Q: What surface does the binder cover? The target is a bacterial acetyltransferase of the GNAT family, and the design is a 70-residue minibinder.

Target: MDENPIMVRNADTEDLDVLVGLLKQLFLIEKDFNFDGEKNRRGMALMLDGCGKHRAVKVAVHNTEIVGMCTAQTRISTATGRITAVLEDLVVDADHRGRAIGKSLLHAIEQWAQQRGITHLQLLADKNNGPAMTFYKHLKWQQTDLVCLTREI

Starting design: RPFVSDELFQKAKELFKKHAKKSYSDEEIDEALDEQFEGLSDMTEEDLREVLEDPEEAEIFFDSVEKILQ

Here is the predicted structure of the unmutated complex.
């Protein structure tokens, strides 16, 4: 194993191509989504344009290469009277195992949220992805009884 | 087993046999555990050990392993 540390930083617009590549890896695993390079690039560019205030895009870097990412957006919850950080796009490059990169990315999002006074975080996970459920449980995420329903109009 | 020790793998196998609702061959269990650990490949060995030692986390882990076998 390489002994150089993993560093997490904010993404910038020059990272866009690499981020789209990581989304491709993610959507091979998450079956509710299909990779569409043009749509995914546009979505990621919109995320990067708003970073710092209401959005975060974190990248993990090893030996100058981006090896993982995670994103977050704020959402107002009237039920709790709080701003929630909604996390998405957590993915670690398949070639960088055993380094706790996913944990480091989530920690960076938590620090971003805390700096903004946000203490309530949420994400959607595929309940049939047992490894992801194990990972989130280990990191103290709690499952709720709510489900996500969608409809096109 | 490229990122978990043989010791941890055997520990997981013994614990899975106690968890499992059906009887499986050693080969079936080995293949399912290989797939499960591959899906958790970002986690360190110490994190995985903590998962297997916590009853609530271990239940989720082994339910996932048994789904692979179904």
């Amino acid at each position: 194993m390489d002994e150089n540390p993993i560093m997490v930083r904010n993404a910038d617009t020059e990272d866009l191509d690499v981020l789209v590549g990581l989304l491709k890896q993610l959507f091979l695993i998450e079956k509710d989504f299909n990779f569409d390079g043009e749509k995914n690039r546009r979505g990621m560019a919109l995320m990067l344009d708003g970073c710092g205030k209401h959005r975060a895009v974190k990248v993990a870097v090893h030996n100058t290469e981006i090896v993982g990412m995670c994103t977050a957006q704020t959402r107002i919850s009237t039920a709790t009277g709080r701003i929630t950080a909604v996390l998405e796009d957590l993915v670690v490059d398949a070639d960088h195992r055993g380094r706790a990169i996913g944990k480091s990315l989530l920690h960076a999002i938590e620090q971003w949220a805390q700096q903004r006074g946000i203490t309530h975080l949420q994400l959607l996970a595929d309940k049939n992805n047992g490894p992801a459920m194990t990972f989130y449980k280990h990191l103290k995420w709690q499952q709720t009884d709510l489900v996500c329903l969608t409809r096109e109009i | 087993r490229p990122f978990v020790s043989d010791e941890l793998f055997q520990k997981a196998k013994e614990l899975f046999k106690k968890h499992a609702k059906k009887s499986y061959s050693d080969e079936e269990i080995d293949e399912a555990l290989d797939e499960q650990f591959e899906g958790l490949s970002d986690m360190t060995e110490e994190d995985l050990r903590e998962v297997l030692e916590d009853p609530e986390e271990a239940e989720i882990f082994f339910d996932s392993v048994e789904k692979i076998l179904q």

A: It covers two patches of the target: the loop around Arg97 leading into the helix at Ile101, and a helical face from Gly130 to His138. The structures, and every verdict on whether binding rises, falls or holds, are computed rather than measured. Each mutant is compared with the template, the best design so far.

Q: Should I expect F3Y to leave binding intact, or change it?

A: Change it for the better, by prediction, so this mutant becomes the template. Binder loop residue Phe3 rests against target Arg97, and tyrosine keeps that contact while adding a hydroxyl. Elsewhere, binder Asp42 gains a hydrogen bond to the target's Ala100 backbone, while binder Glu38 loses its salt bridge to Arg97 and Ile60 leaves target Thr134. These mixed shifts don't clearly explain the gain.

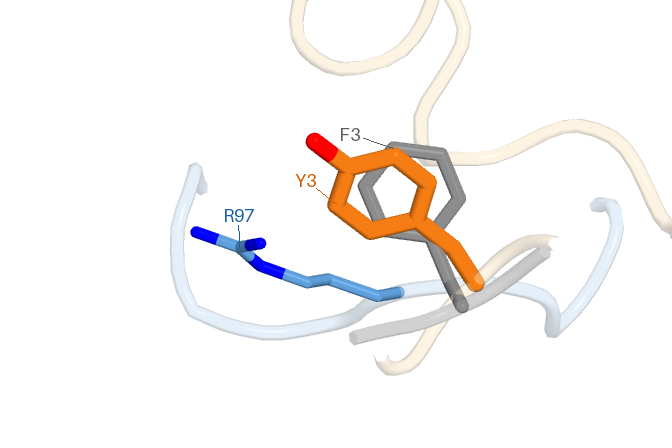
F3Y beside target Arg97, with the old side chain gray, the new one orange and target residues blue. Throughout, dashed lines are the polar contacts of just the one model drawn; the text goes by what most predictions agree on, which may be fewer bonds.

Q: What is the expected affinity change for P2E?

A: None to speak of, and the template stays. Pro2, in the same binder loop, only grazes target Arg97, and glutamate finds no lasting contact despite its complementary charge.

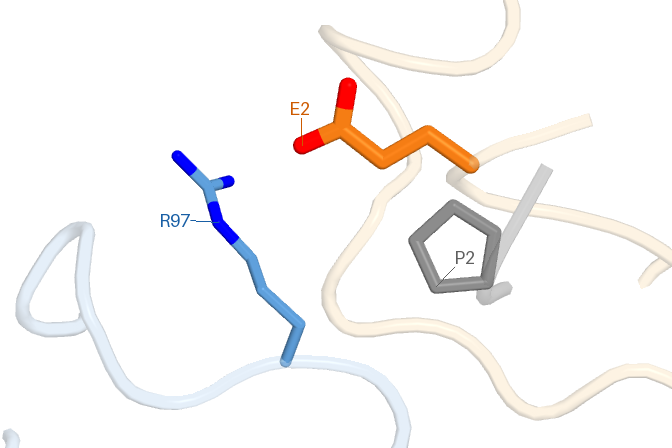
P2E with target Arg97.

Q: What's the predicted effect of E50N on binding?

A: Negative, strongly. Glu50 in binder helix 3 lies against target His138, which asparagine hardly reaches. The shorter side chain probably costs packing, and losing the negative charge may matter too.

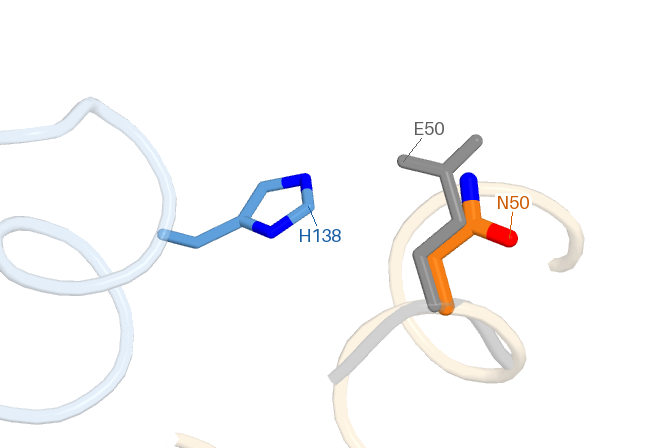
E50N with target His138.

Q: Would swapping the template for the S41E mutant improve our hit?

A: No, a large predicted setback. Binder loop residue Ser41 touches target Arg97 and shares a backbone hydrogen bond with Gly98. Glutamate keeps both and adds a salt bridge to Arg97, but neighboring Asp42 loses contact with target Val92 and some of its hydrogen bonding to the Arg99 and Ala100 backbone. The new ion pair apparently cannot pay for unsettling that neighbor.

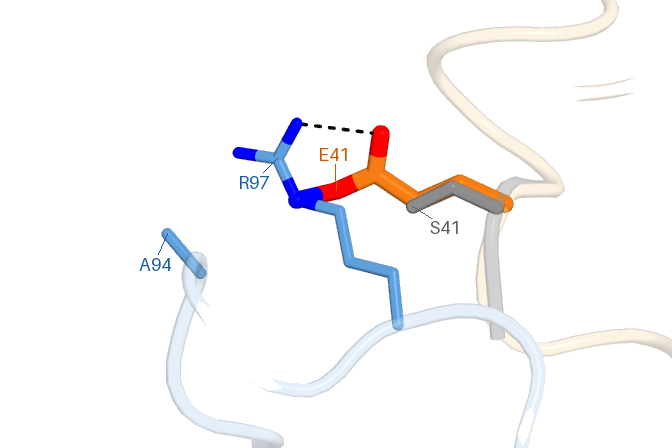
S41E with target Ala94 and Arg97.

Q: Should Q36M preserve binding, or change it?

A: Predicted binding improves, and Q36M joins F3Y in the template. Gln36 in binder helix 2 only skims target Gly130, Pro131 and Thr134, whereas methionine settles onto Gly130 and Pro131. A flexible, nonpolar chain plausibly suits the exposed glycine backbone and proline ring better than an amide does.

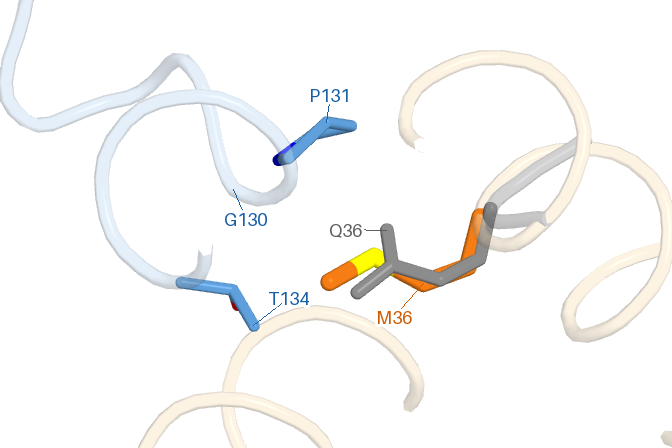
Q36M with target Gly130, Pro131 and Thr134.

Q: What affinity change is expected for M36L?

A: A decrease, so binder Met36 stays. Leucine holds on to target Pro131 but misses Gly130, and binder Phe61 loses target Thr134. Being hydrophobic seems insufficient here without methionine's unbranched reach.

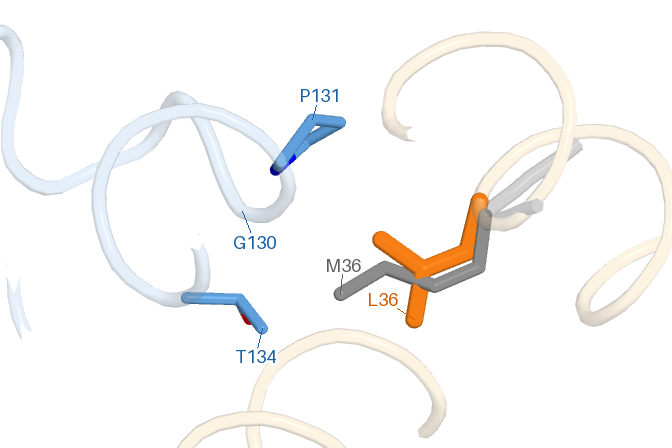
M36L with target Gly130, Pro131 and Thr134.

Q: How does I60Y affect modelled binding?

A: Neutral, so it isn't kept. Ile60 in binder helix 4 meets target Met133 and Lys137, and tyrosine adds Thr134. However, binder Phe61 loses Thr134 and Ser64 loses target Gly130, so the ring may simply trade some contacts for another.

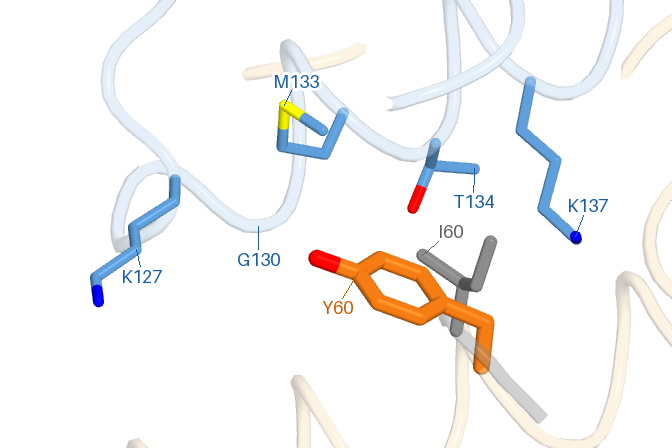
I60Y with target Lys127, Gly130, Met133, Thr134 and Lys137.

Q: Would the L40F mutant improve on the template?

A: No, it is predicted to be a major setback. Like Leu40 in binder helix 2, phenylalanine touches target Pro131 and Thr134, but the adjoining loop's contacts shift. Binder Ser41 leaves target Arg97, and Asp42 exchanges its contacts with target Val92 and Arg99 for new ones with Gly102 and Lys103. The bulkier ring probably displaces that loop.

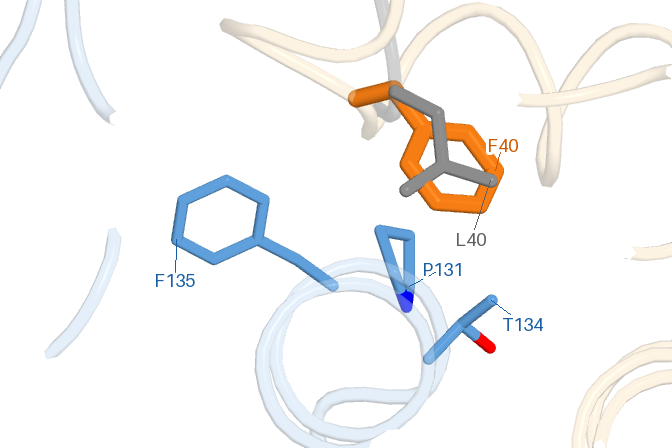
L40F with target Pro131, Thr134 and Phe135.

Q: Should I expect P2W to alter binding, or leave it intact?

A: Leave it intact, as modelled, and the template is unchanged. Binder Pro2 has no stable target contact in this template, and tryptophan merely brushes target Arg97. Together with P2E, this suggests a peripheral position.

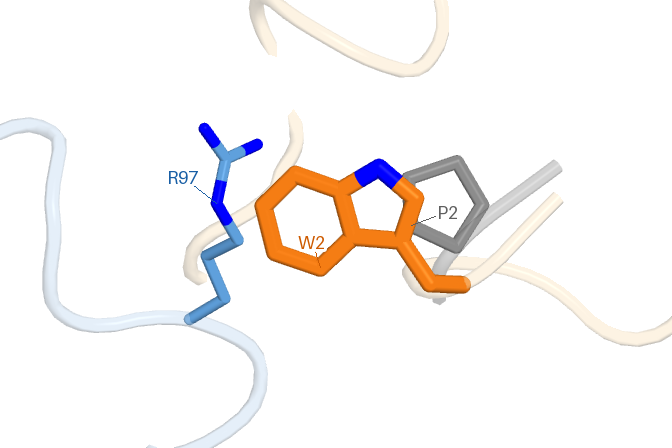
P2W with target Arg97.

Q: What is the expected affinity change for M36W?

A: A large decrease. Tryptophan covers target Gly130 and Pro131 as methionine does, and adds Thr134. Although other contacts also appear, binder Leu40 loses Thr134 and Asp42 loses its backbone bond to target Arg99. The ring may crowd its neighbors, which would fit slender methionine faring best of the residues tried here.

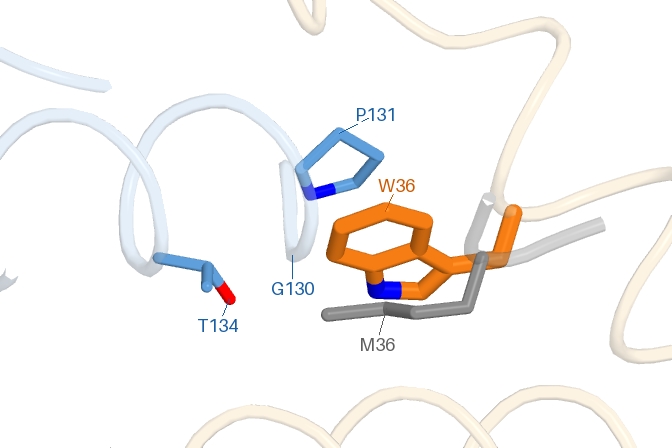
M36W with target Gly130, Pro131 and Thr134.

Q: What's the computed effect of S41Y?

A: Neutral, so the binder keeps Ser41. Tyrosine preserves the contacts with target Arg97 and Gly98, reaches Val92 and Ala94, and hydrogen-bonds to the Val92 backbone. It is unclear why these additions bring no gain. Unlike glutamate, it leaves binder Asp42's contacts alone, which may explain why it is tolerated.

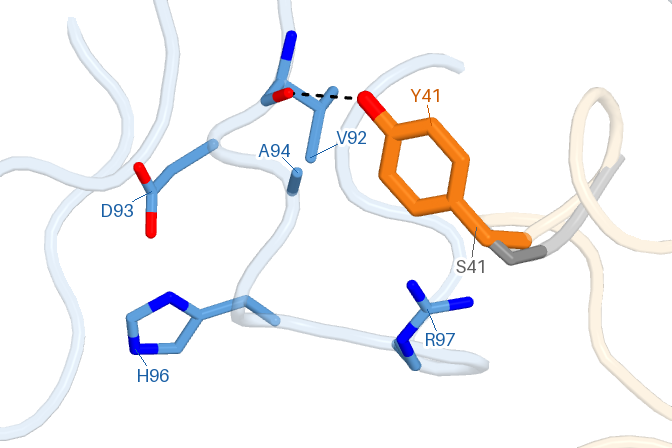
S41Y with target Val92, Asp93, Ala94, His96 and Arg97.

Q: Would adopting V51A improve our hit?

A: No, predicted binding falls sharply. Val51 in binder helix 3 nestles against target Thr134 and His138, while alanine loses the first and scarcely meets the second. Binder Glu50 also comes off His138. The smaller residue likely leaves a gap, and a new salt bridge from binder Glu57 to target Lys140 doesn't compensate.

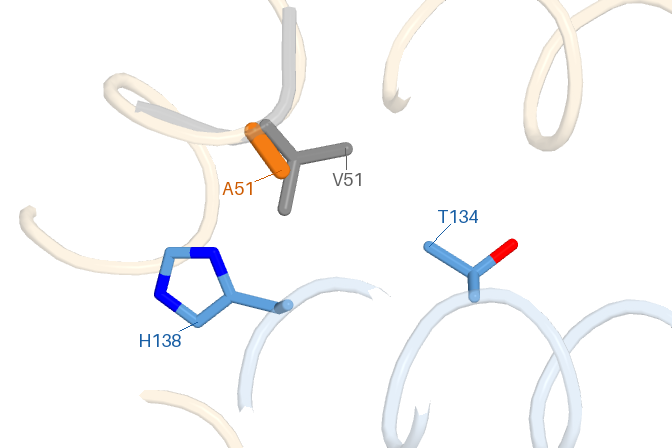
V51A with target Thr134 and His138.

Q: Does V51Q leave binding intact, or change it?

A: It changes it much for the worse, in the prediction. Glutamine replaces valine's packing with a hydrogen bond to the backbone of target Thr134. Binder Leu40, Glu50 and Ile60 lose contacts, though Met36 and Ile60 pick up Thr134. Taken with alanine, this points to a site that wants compact, nonpolar filling.

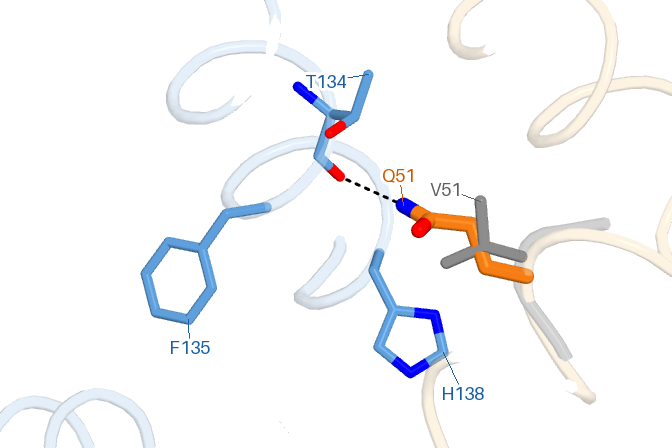
V51Q with target Thr134, Phe135 and His138.

Q: How is affinity expected to move with E56Q?

A: Hardly at all, and the template stands. Glu56 in binder helix 4 forms a salt bridge with target Lys137, which glutamine reduces to a glancing touch. Either that bridge contributes little, or a new hydrogen bond from binder Lys67 to target Asn128 offsets it.

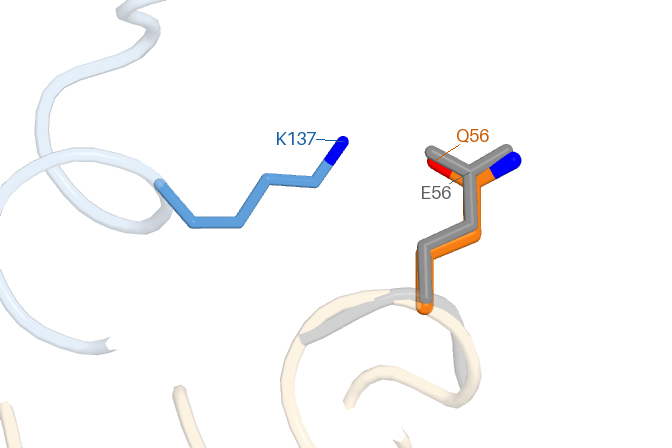
E56Q with target Lys137.

Q: What's the predicted effect of E57M?

A: Negative. Glu57 in binder helix 4 both leans on target His138 and hydrogen-bonds to it. Methionine lies against His138 and Lys137 without that bond, while binder Glu50 switches from packing to hydrogen bonding with the histidine. A polar partner at position 57 seems worth more than added nonpolar contact.

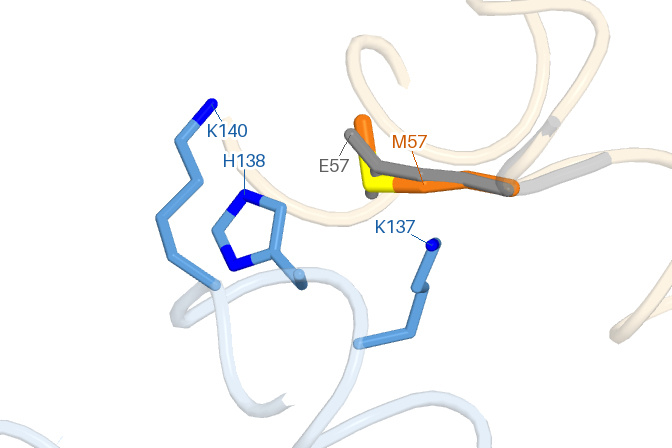
E57M with target Lys137, His138 and Lys140.

Q: Would swapping the template for S64T be an improvement?

A: No, a large computed setback. Ser64 in binder helix 4 sits against target Gly130, as does threonine. But binder Met36 loses Gly130, Val51 loses target Thr134, and Ile60 loses target Met133. Glycine allows a very close approach, so even an extra methyl group may wedge the surfaces apart.

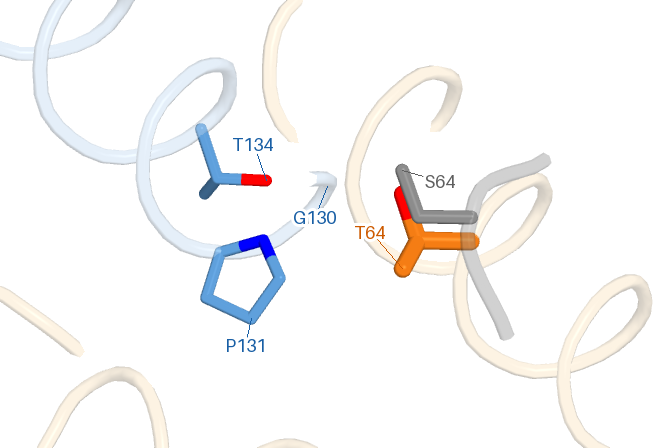
S64T with target Gly130, Pro131 and Thr134.

Q: Should I expect D42T to preserve binding, or change it?

A: Expect a change, far for the worse. Binder loop residue Asp42 tucks against target Val92, Ala100 and Ile101, and hydrogen-bonds along the backbone from Arg99 to Gly102. Threonine retains only the Val92 contact and the backbone pairing with Ala100. Exposed backbone NH groups at the start of a helix suit a carboxylate, and a neutral hydroxyl probably cannot substitute.

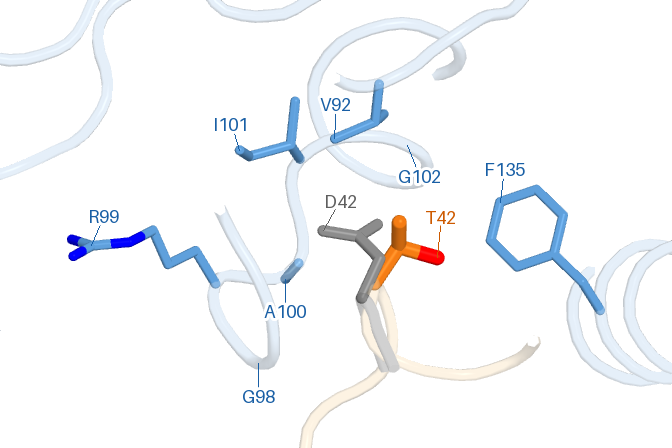
D42T with target Val92, Gly98 through Gly102, and Phe135.

Q: Which design comes out best overall?

A: F3Y+Q36M, which is predicted to bind far better than the starting design, with a confidently modelled interface.

Final design: RPYVSDELFQKAKELFKKHAKKSYSDEEIDEALDEMFEGLSDMTEEDLREVLEDPEEAEIFFDSVEKILQ

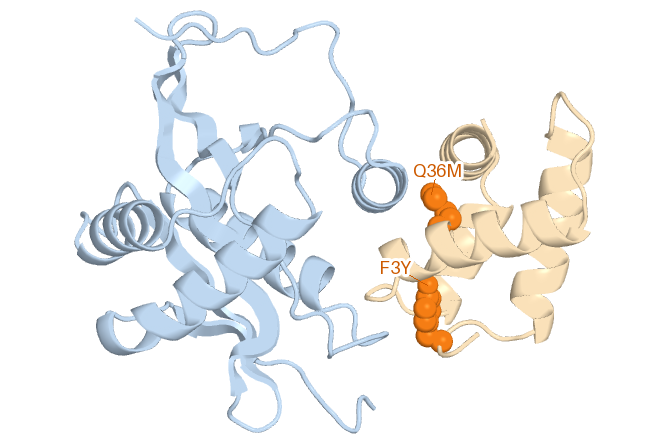
The final complex, with the target pale blue, the binder pale orange and the F3Y+Q36M side chains as orange spheres.

Q: So what does this target want from a binder?

A: At the target's loop and helix start, the predictions favor aspartate at binder position 42, with neighbors that leave it seated: leucine at 40 and serine or tyrosine at 41. They also prefer tyrosine to phenylalanine at 3, beside target Arg97.

On the helical face, they favor flexible methionine at 36 and small serine at 64 over target Gly130, valine at 51 against target Thr134 and His138, and glutamates at 50 and 57 around that histidine. Binder positions 2, 56 and 60 tolerate the substitutions tried without benefiting.

They disfavor large rings at 36 and 40, branching at 36 or 64, a smaller or polar residue at 51, and new contacts gained at the expense of binder Asp42's hold on the target backbone.